Interviewer: The target is RcdA, the regulator of CtrA degradation from Alphaproteobacteria: MAADWVETKTFDTVFATNIALLTETRDYLQRNLARGQTEPNDPIAKLTATREASRLTALLAETMSWLLLNKAVNNSEVPLDTLLEEASGLCQNIGASDADAPEIVPDLPEELEDLYSKSLNLFSSVRTILASARSAAN

The starting design is a 64-residue minibinder: MGFKGKIAKKVIKIAKKFSTPKGRENLVEDAEILYEVFVSLQENNPDASADPKEIEKALDEILD

Backbone model:
């Protein structure tokens, strides 16, 4: 069944990882906006980093919505079609394959580049789960 | 629609809000609320007494 994995350790790990990444990205934005150690002499670089951190937050939130829909479908609260629609939208944003994954913008601060890399690994795991469900159905 | 379904649909709307520059104007505050909600929704959370109505209210504050 499409949402059976909700009760596994794999789901718990993906759920917790997504929350941790969302928290780290929020903390990055908070520090970057607070102007602590930021480099005000390159305002374009600062705007780029803020935009990319904000974009990452949106992707993590959409991934969370998909995880929560899995829980709702598993509890018979939401029809499967709703989950399939969200899964399709998520694949458009995180990429349907590793080759389609979002590219890390060049010259980002090291901390933000690391957050992106970890998030891309999470998105790869999500795609693997979606592909496994599709293969099992065939 | 049950509680989990309501929460999931509200989070979908929040993710769509964040897809625009205007929707990201309060992103740090919104993300803090999302973190607290998501932690309270984890299985085996010792704080299992999270009030469903408080969770819905918190998400609605983001959507306002």
């Amino acid at each position: 069944m499409a949402a059976d994995w909700v009760e596994t350790k794999t789901f718990d790990t993906v759920f917790a990882t997504n929350i941790a990444l969302l928290t780290e990205t929020r903390d990055y934005l908070q520090r970057n906006l607070a102007r602590g150690q930021t480099e005000p002499n390159d305002p374009i670089a600062k705007l780029t980093a803020t935009r990319e951190a904000s974009r990452l937050t949106a992707l993590l939130a959409e991934t969370m919505s998909w995880l929560l829909l899995n829980k709702a479908v598993n509890n018979s609260e939401v029809p499967l079609d709703t989950l399939l629609e969200e899964a399709s939208g998520l694949c458009q944003n995180i990429g349907a394959s590793d080759a389609d994954a979002p590219e890390i913008v060049p010259d980002l601060p090291e901390e933000l580049e690391d957050l992106y890399s970890k998030s891309l690994n999470l998105f790869s795991s999500v795609r693997t789960i979606l592909a496994s469900a599709r293969s099992a159905a065939n | 629609m049950g509680f989990k379904g309501k929460i999931a649909k509200k989070v979908i709307k929040i993710a769509k809000k964040f897809s625009t520059p205007k929707g990201r104007e309060n992103l740090v505050e919104d993300a803090e609320i999302l973190y607290e909600v998501f932690v309270s929704l984890q299985e085996n959370n010792p704080d299992a007494s999270a009030d469903p109505k408080e969770i819905e209210k918190a998400l609605d504050e983001i959507l306002d």

Where does it sit?

Designer: Its first two helices lie against a mostly helical surface, where hydrophobic patches mix with polar and charged residues. All structures and outcomes here are computer predictions, not measurements. Each round mutates the template, the best binder so far, and is judged against it.

Interviewer: F3's backbone hydrogen-bonds to target E77, and I12 rests on S65, L69 and E86. How would F3->H + I12->K fare?

Designer: Likely worse than the template. No reliable pose emerges, so contacts can't explain it.

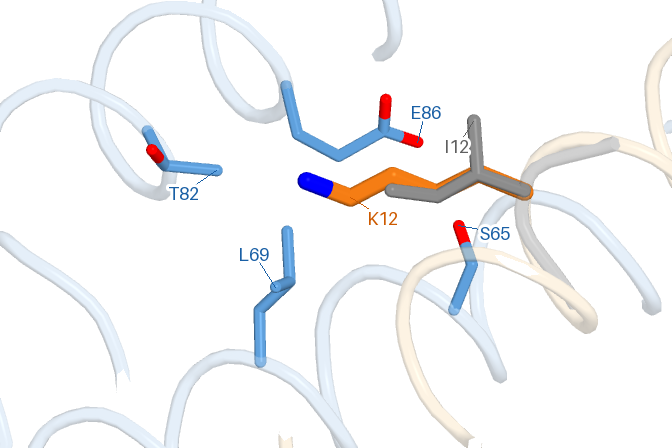
I12->K overlaid on the template's pose, with the old side chain gray, the new orange, and target S65, L69 and E86 blue. Dashes in these pictures mark polar contacts in a single prediction; only those that persist from model to model count as bonds in the text.

Interviewer: A15 touches target A61 and E62, while E32 forms a salt bridge with R26. Where does A15->D + E32->T stand?

Designer: Far behind, by prediction, with its placement uncertain. Aspartate may repel E62, and threonine cannot keep the salt bridge.

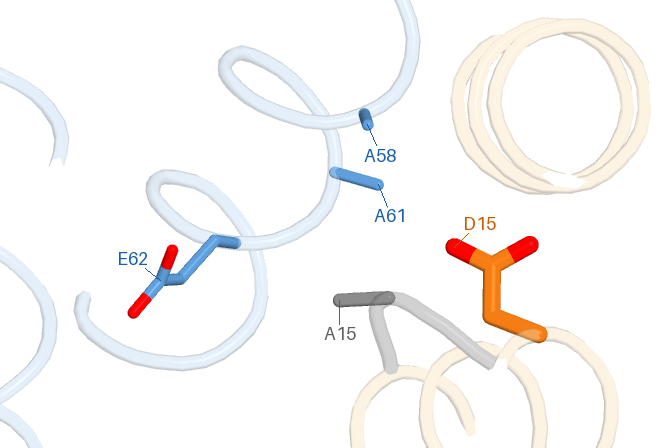
A15->D overlaid near target A58, A61 and E62.

Interviewer: A15 has those same neighbors, and Q42 lies against target F15 and I19. Does A15->D + Q42->M push predicted affinity up or down?

Designer: Sharply down in the model, again without a dependable pose. The shared aspartate is the suspect, though it never appears alone.

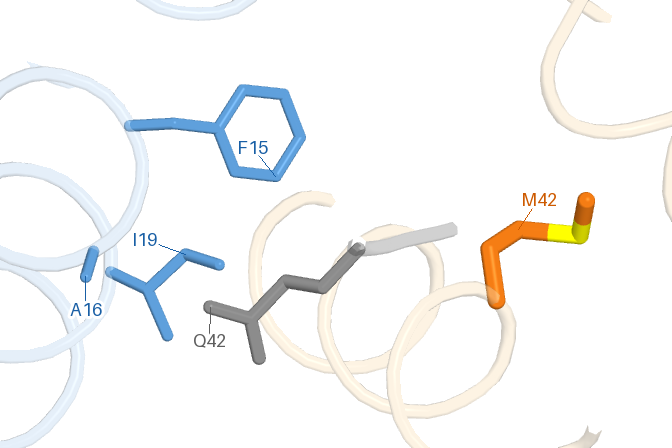
Q42->M overlaid near target F15, A16 and I19.

Interviewer: In helix 2, R24 meets target S54, and Y35 covers I19 and T23. How would R24->E + Y35->K do?

Designer: Likely far worse. The pose is unresolved, but a lysine charge beside hydrophobic I19 could be costly.

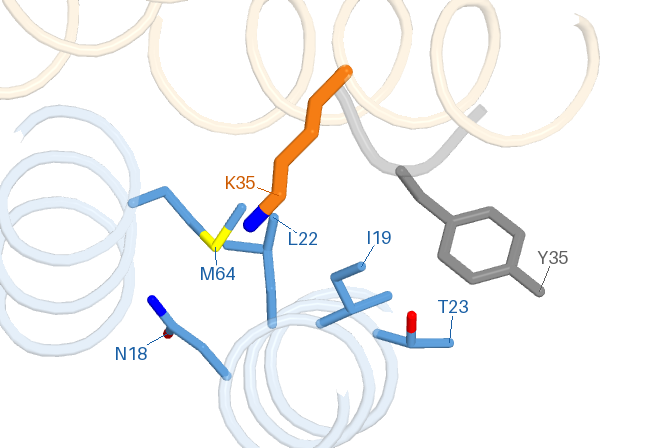
Y35->K overlaid near target I19, L22 and T23.

Interviewer: V28 contacts target L29 and Q30, and A31 contacts R26. Where does V28->S + A31->I land?

Designer: Well behind, the model says, and it can't place the binder reliably. Serine may give up useful hydrophobic contact with L29.

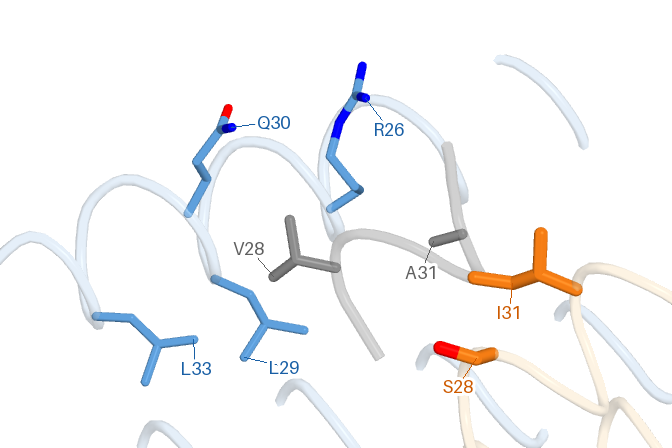
V28->S + A31->I overlaid near target R26, L29 and Q30.

Interviewer: G5's backbone hydrogen-bonds to target E77, and R24 touches S54. Which way does G5->N + R24->H move predicted affinity?

Designer: Steeply down, by the calculation. Without a trustworthy structure, the cause stays open.

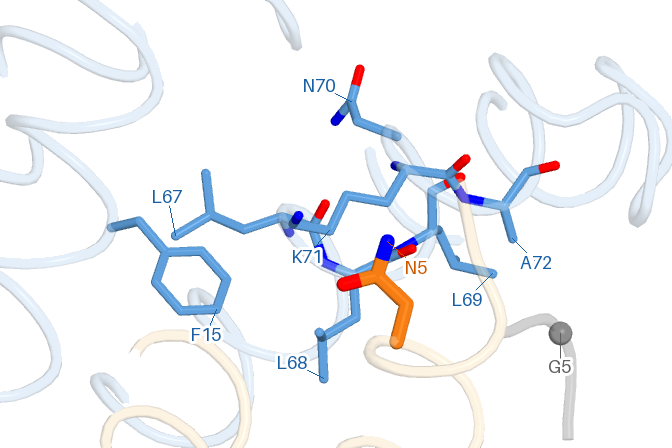
G5->N overlaid near target L68, K71 and A72.

Interviewer: I12 touches target S65, L69 and E86, and A15 faces A61 and E62. How would I12->V + A15->L fare?

Designer: Likely worse. Its placement is unclear, but leucine may be too large for alanine's spot.

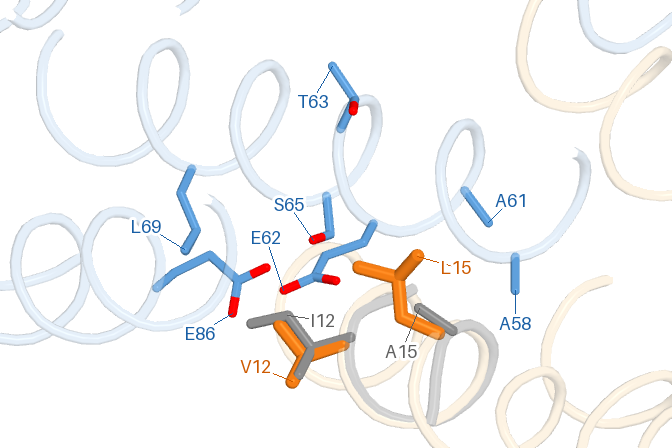
I12->V + A15->L overlaid near target A61, E62, S65 and L69.

Interviewer: F18 covers target T57, A58 and A61, while L34 grazes L22. Where does F18->H + L34->F stand?

Designer: Predicted far behind, with no settled pose, so the starting design remains the template. Smaller, more polar histidine may cover that patch poorly, or the new phenylalanine may crowd its neighbors.

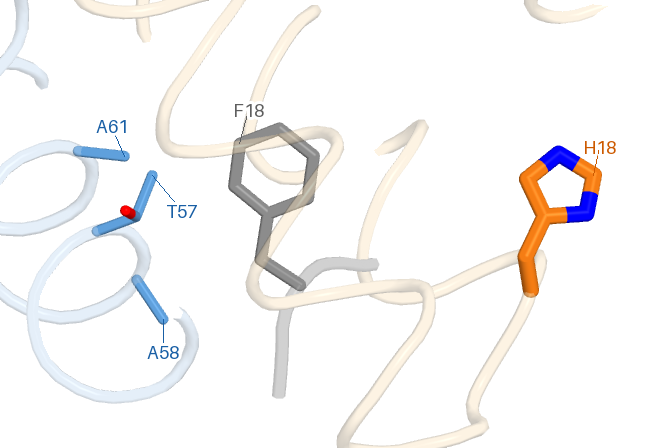
F18->H overlaid near target T57, A58 and A61.

Interviewer: K4 lies along target K71, A72 and E77, and R24 sits on S54. Which way does K4->F + R24->F move predicted affinity?

Designer: Up, in the model, making this the new template. F4 keeps lysine's contacts and adds target L68 and N75, while F24 adds T50. The rings probably offer broader packing surfaces, though neither can be credited alone.

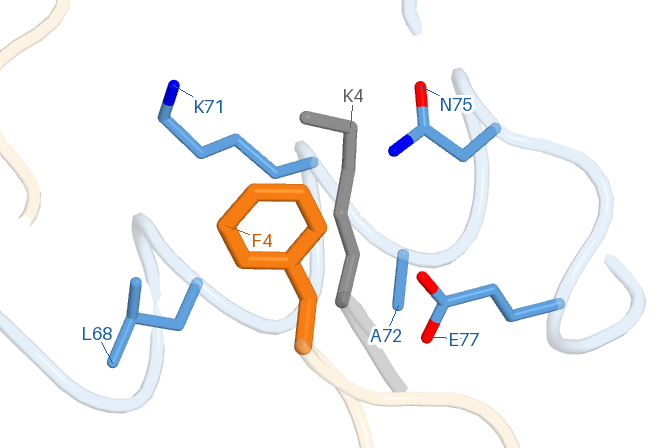
K4->F with target L68, K71, A72, N75 and E77.

Interviewer: Y35 touches target I19, T23 and R26, and E43 pairs with K71 near the like-charged D12. How would Y35->L + E43->P fare?

Designer: Likely on par, so the template stays. L35 meets target L22, T23 and R26, and P43 meets F11, D12 and F15. That packing may offset the lost salt bridges to K71 and R26.

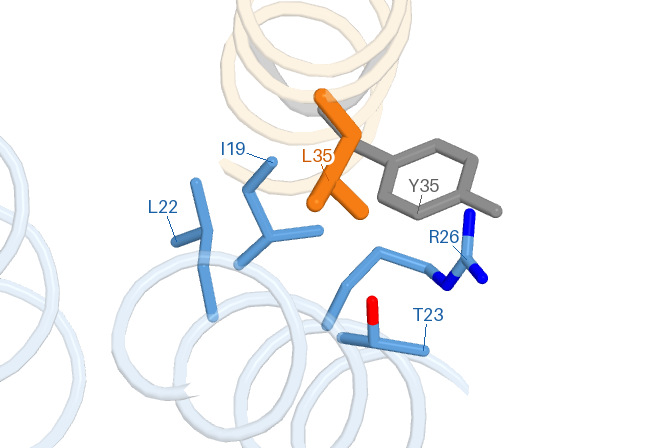
Y35->L with target I19, L22, T23 and R26.

Interviewer: I12 now rests on target S65 and L90, and A31 hardly reaches L22 and L29. Where does I12->K + A31->L stand?

Designer: Predicted ahead, and both carry forward. K12 forms a salt bridge with target E86, while L31 settles against R26 and T57, perhaps filling space alanine leaves empty.

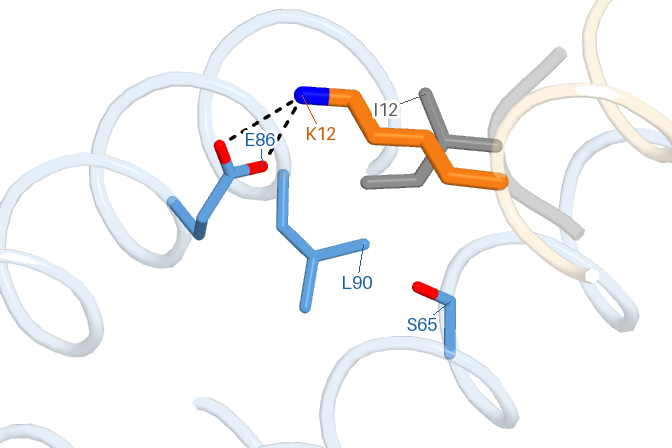
I12->K with target S65, E86 and L90.

Interviewer: L31 has those contacts, and E32 pairs with target R26. Does L31->P + E32->Y push predicted affinity up or down?

Designer: Far down, in the model. P31 touches R26 and Q30 but loses T57, and Y32 only brushes R26. Proline probably strains helix 2, and the lost charge pair may contribute.

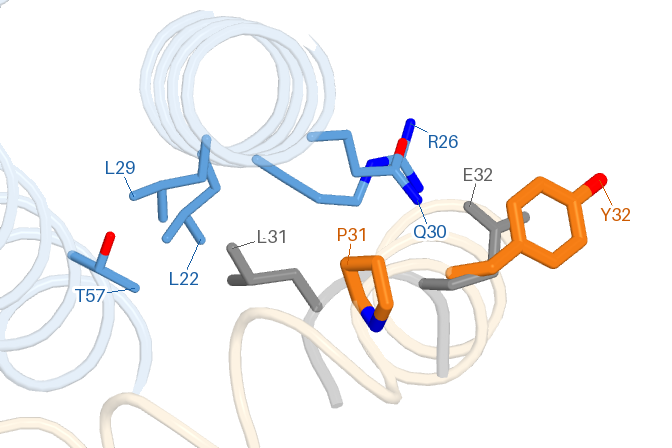
L31->P + E32->Y with target R26, Q30 and T57.

Interviewer: F24 covers target T50 and S54, while S49, in a binder loop, has no lasting contact. How would F24->Q + S49->T do?

Designer: Likely worse. Q24 keeps only S54, and T49 stays unengaged, which suggests the ring's packing matters.

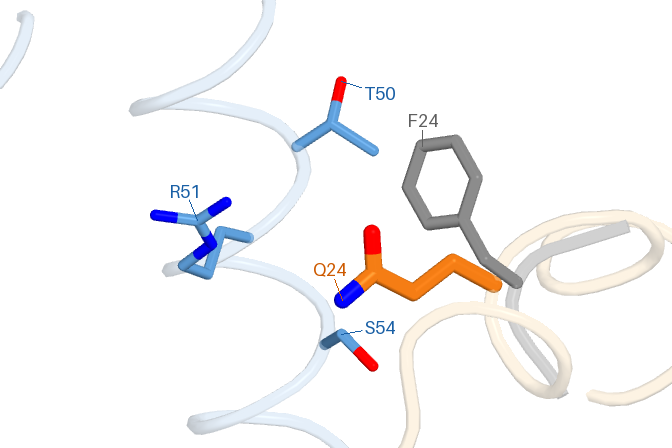
F24->Q with target T50, R51 and S54.

Interviewer: G5's backbone hydrogen-bonds to target E77, and Y35 now rests on I19. Where does G5->A + Y35->L land?

Designer: Ahead in the model, becoming the template. A5 keeps the backbone bond, and L35 meets target L22, T23 and R26. Alanine may steady helix 1; leucine's share is uncertain, since its earlier pairing comes out level.

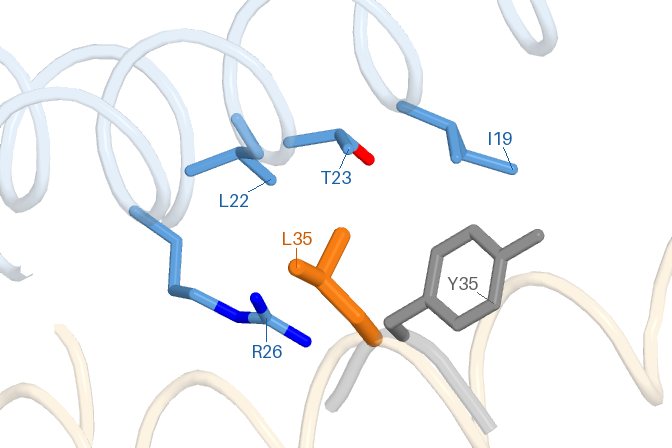
Y35->L with target I19, L22, T23 and R26.

Interviewer: E43 now just skims target D12, and E61 in the binder's third helix has no stable partner. Which way does E43->P + E61->K move predicted affinity?

Designer: Neither way, it seems, so neither is kept. P43 again meets target F11, D12 and F15, apparently without net benefit.

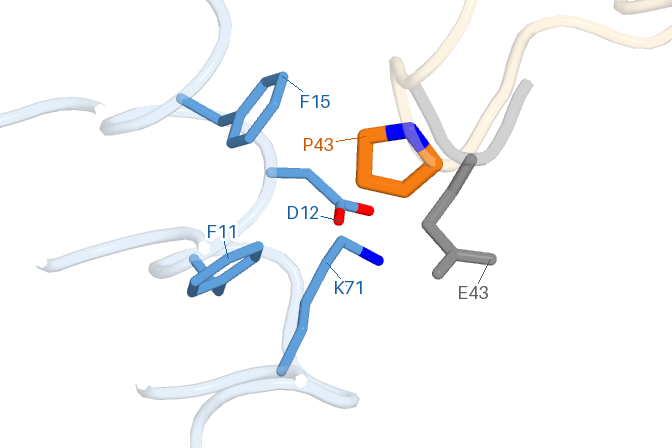
E43->P with target F11, D12, F15 and K71.

Interviewer: V11 touches target S65, and V39 grazes I19. How would V11->I + V39->L fare?

Designer: Likely on par, leaving the template unchanged. I11 adds target A61 and L39 reaches I19, but binder F18 loses A61, so the changes may cancel.

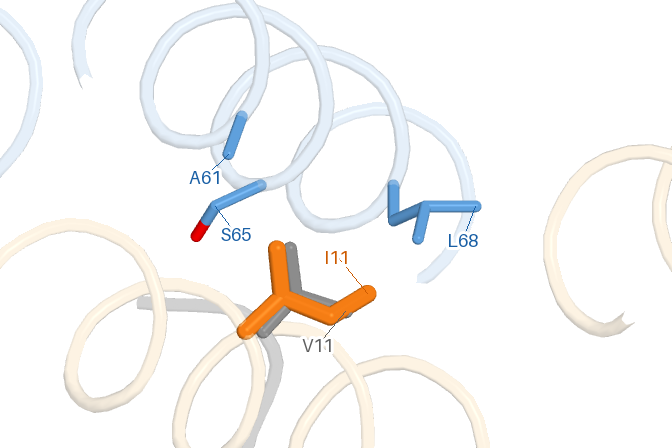
V11->I with target A61, S65 and L68.

Interviewer: K12 pairs with target E86, and V39 still grazes I19. Where does K12->A + V39->I stand?

Designer: Predicted level, and not adopted. A12 only brushes target S65, as I39 does I19. The salt bridge seems dispensable, hinting that L31 matters more in the earlier gain.

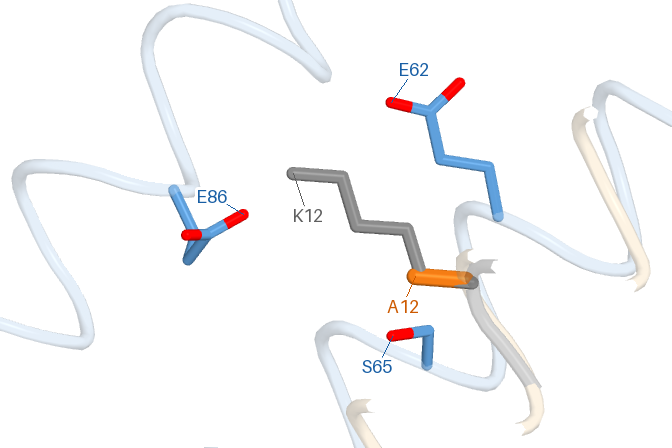
K12->A with target E62, S65 and E86.

Interviewer: L31 contacts target L22, R26 and T57, and F38 contacts I19, L22 and M64. Does L31->I + F38->Y push predicted affinity up or down?

Designer: Neither, the model suggests, so the template holds. Both keep their partners, and these sites seem to tolerate similar shapes.

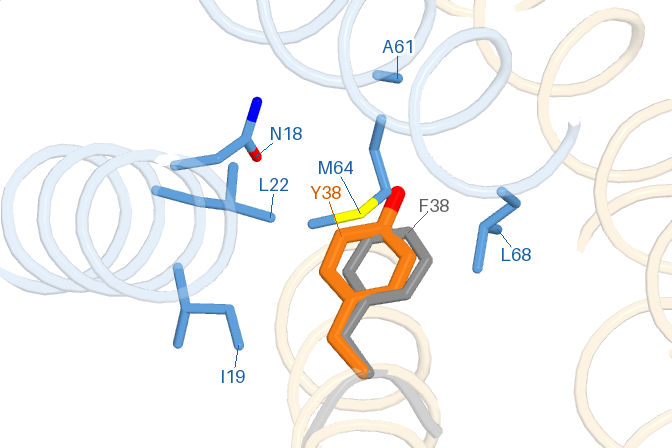
F38->Y with target I19, L22 and M64.

Interviewer: F4 lies on target K71, A72 and E77, and A15 on A61 and E62. How would F4->S + A15->T fare?

Designer: Likely worse. S4 keeps the backbone bond to E77 but stops packing against it, while T15 retains alanine's partners. Losing the ring or crowding position 15 could be responsible.

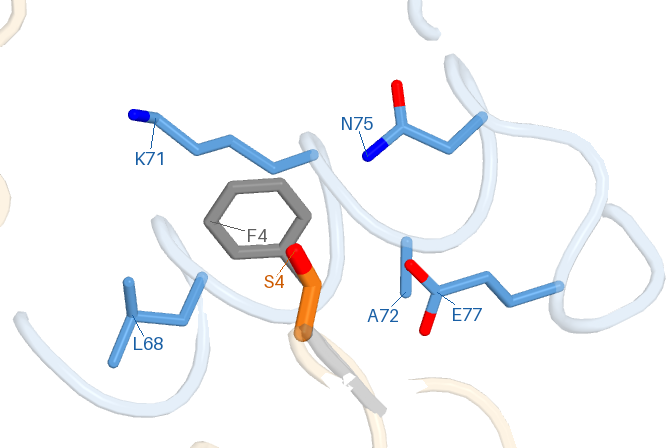
F4->S with target K71, A72 and E77.

Interviewer: Which design is best overall?

Designer: The one carrying K4->F + G5->A + I12->K + R24->F + A31->L + Y35->L, predicted to bind far better than the start: MGFFAKIAKKVKKIAKKFSTPKGFENLVEDLEILLEVFVSLQENNPDASADPKEIEKALDEILD

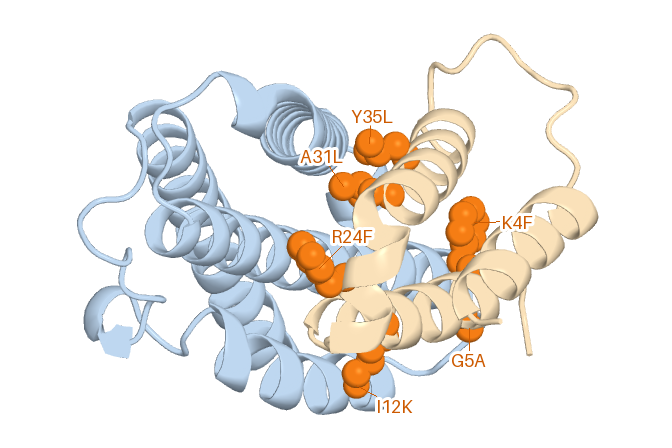
The final complex, target pale blue and binder pale orange, with side chains that differ from the start as orange spheres.

Interviewer: What does this target want from a binder?

Designer: The predictions favor aromatic rings at binder positions 4, 18, 24 and 38, leucine or isoleucine at 31, hydrophobic side chains at 28 and 35, and alanine at 15. The backbone of positions 3 to 5 holds target E77, while lysine at 12 looks optional. They disfavor acid or bulk at 15, polar replacements for the rings at 4, 18 and 24, lysine at 35 and proline within helix 2. Since the mutations come in pairs, each preference remains an inference.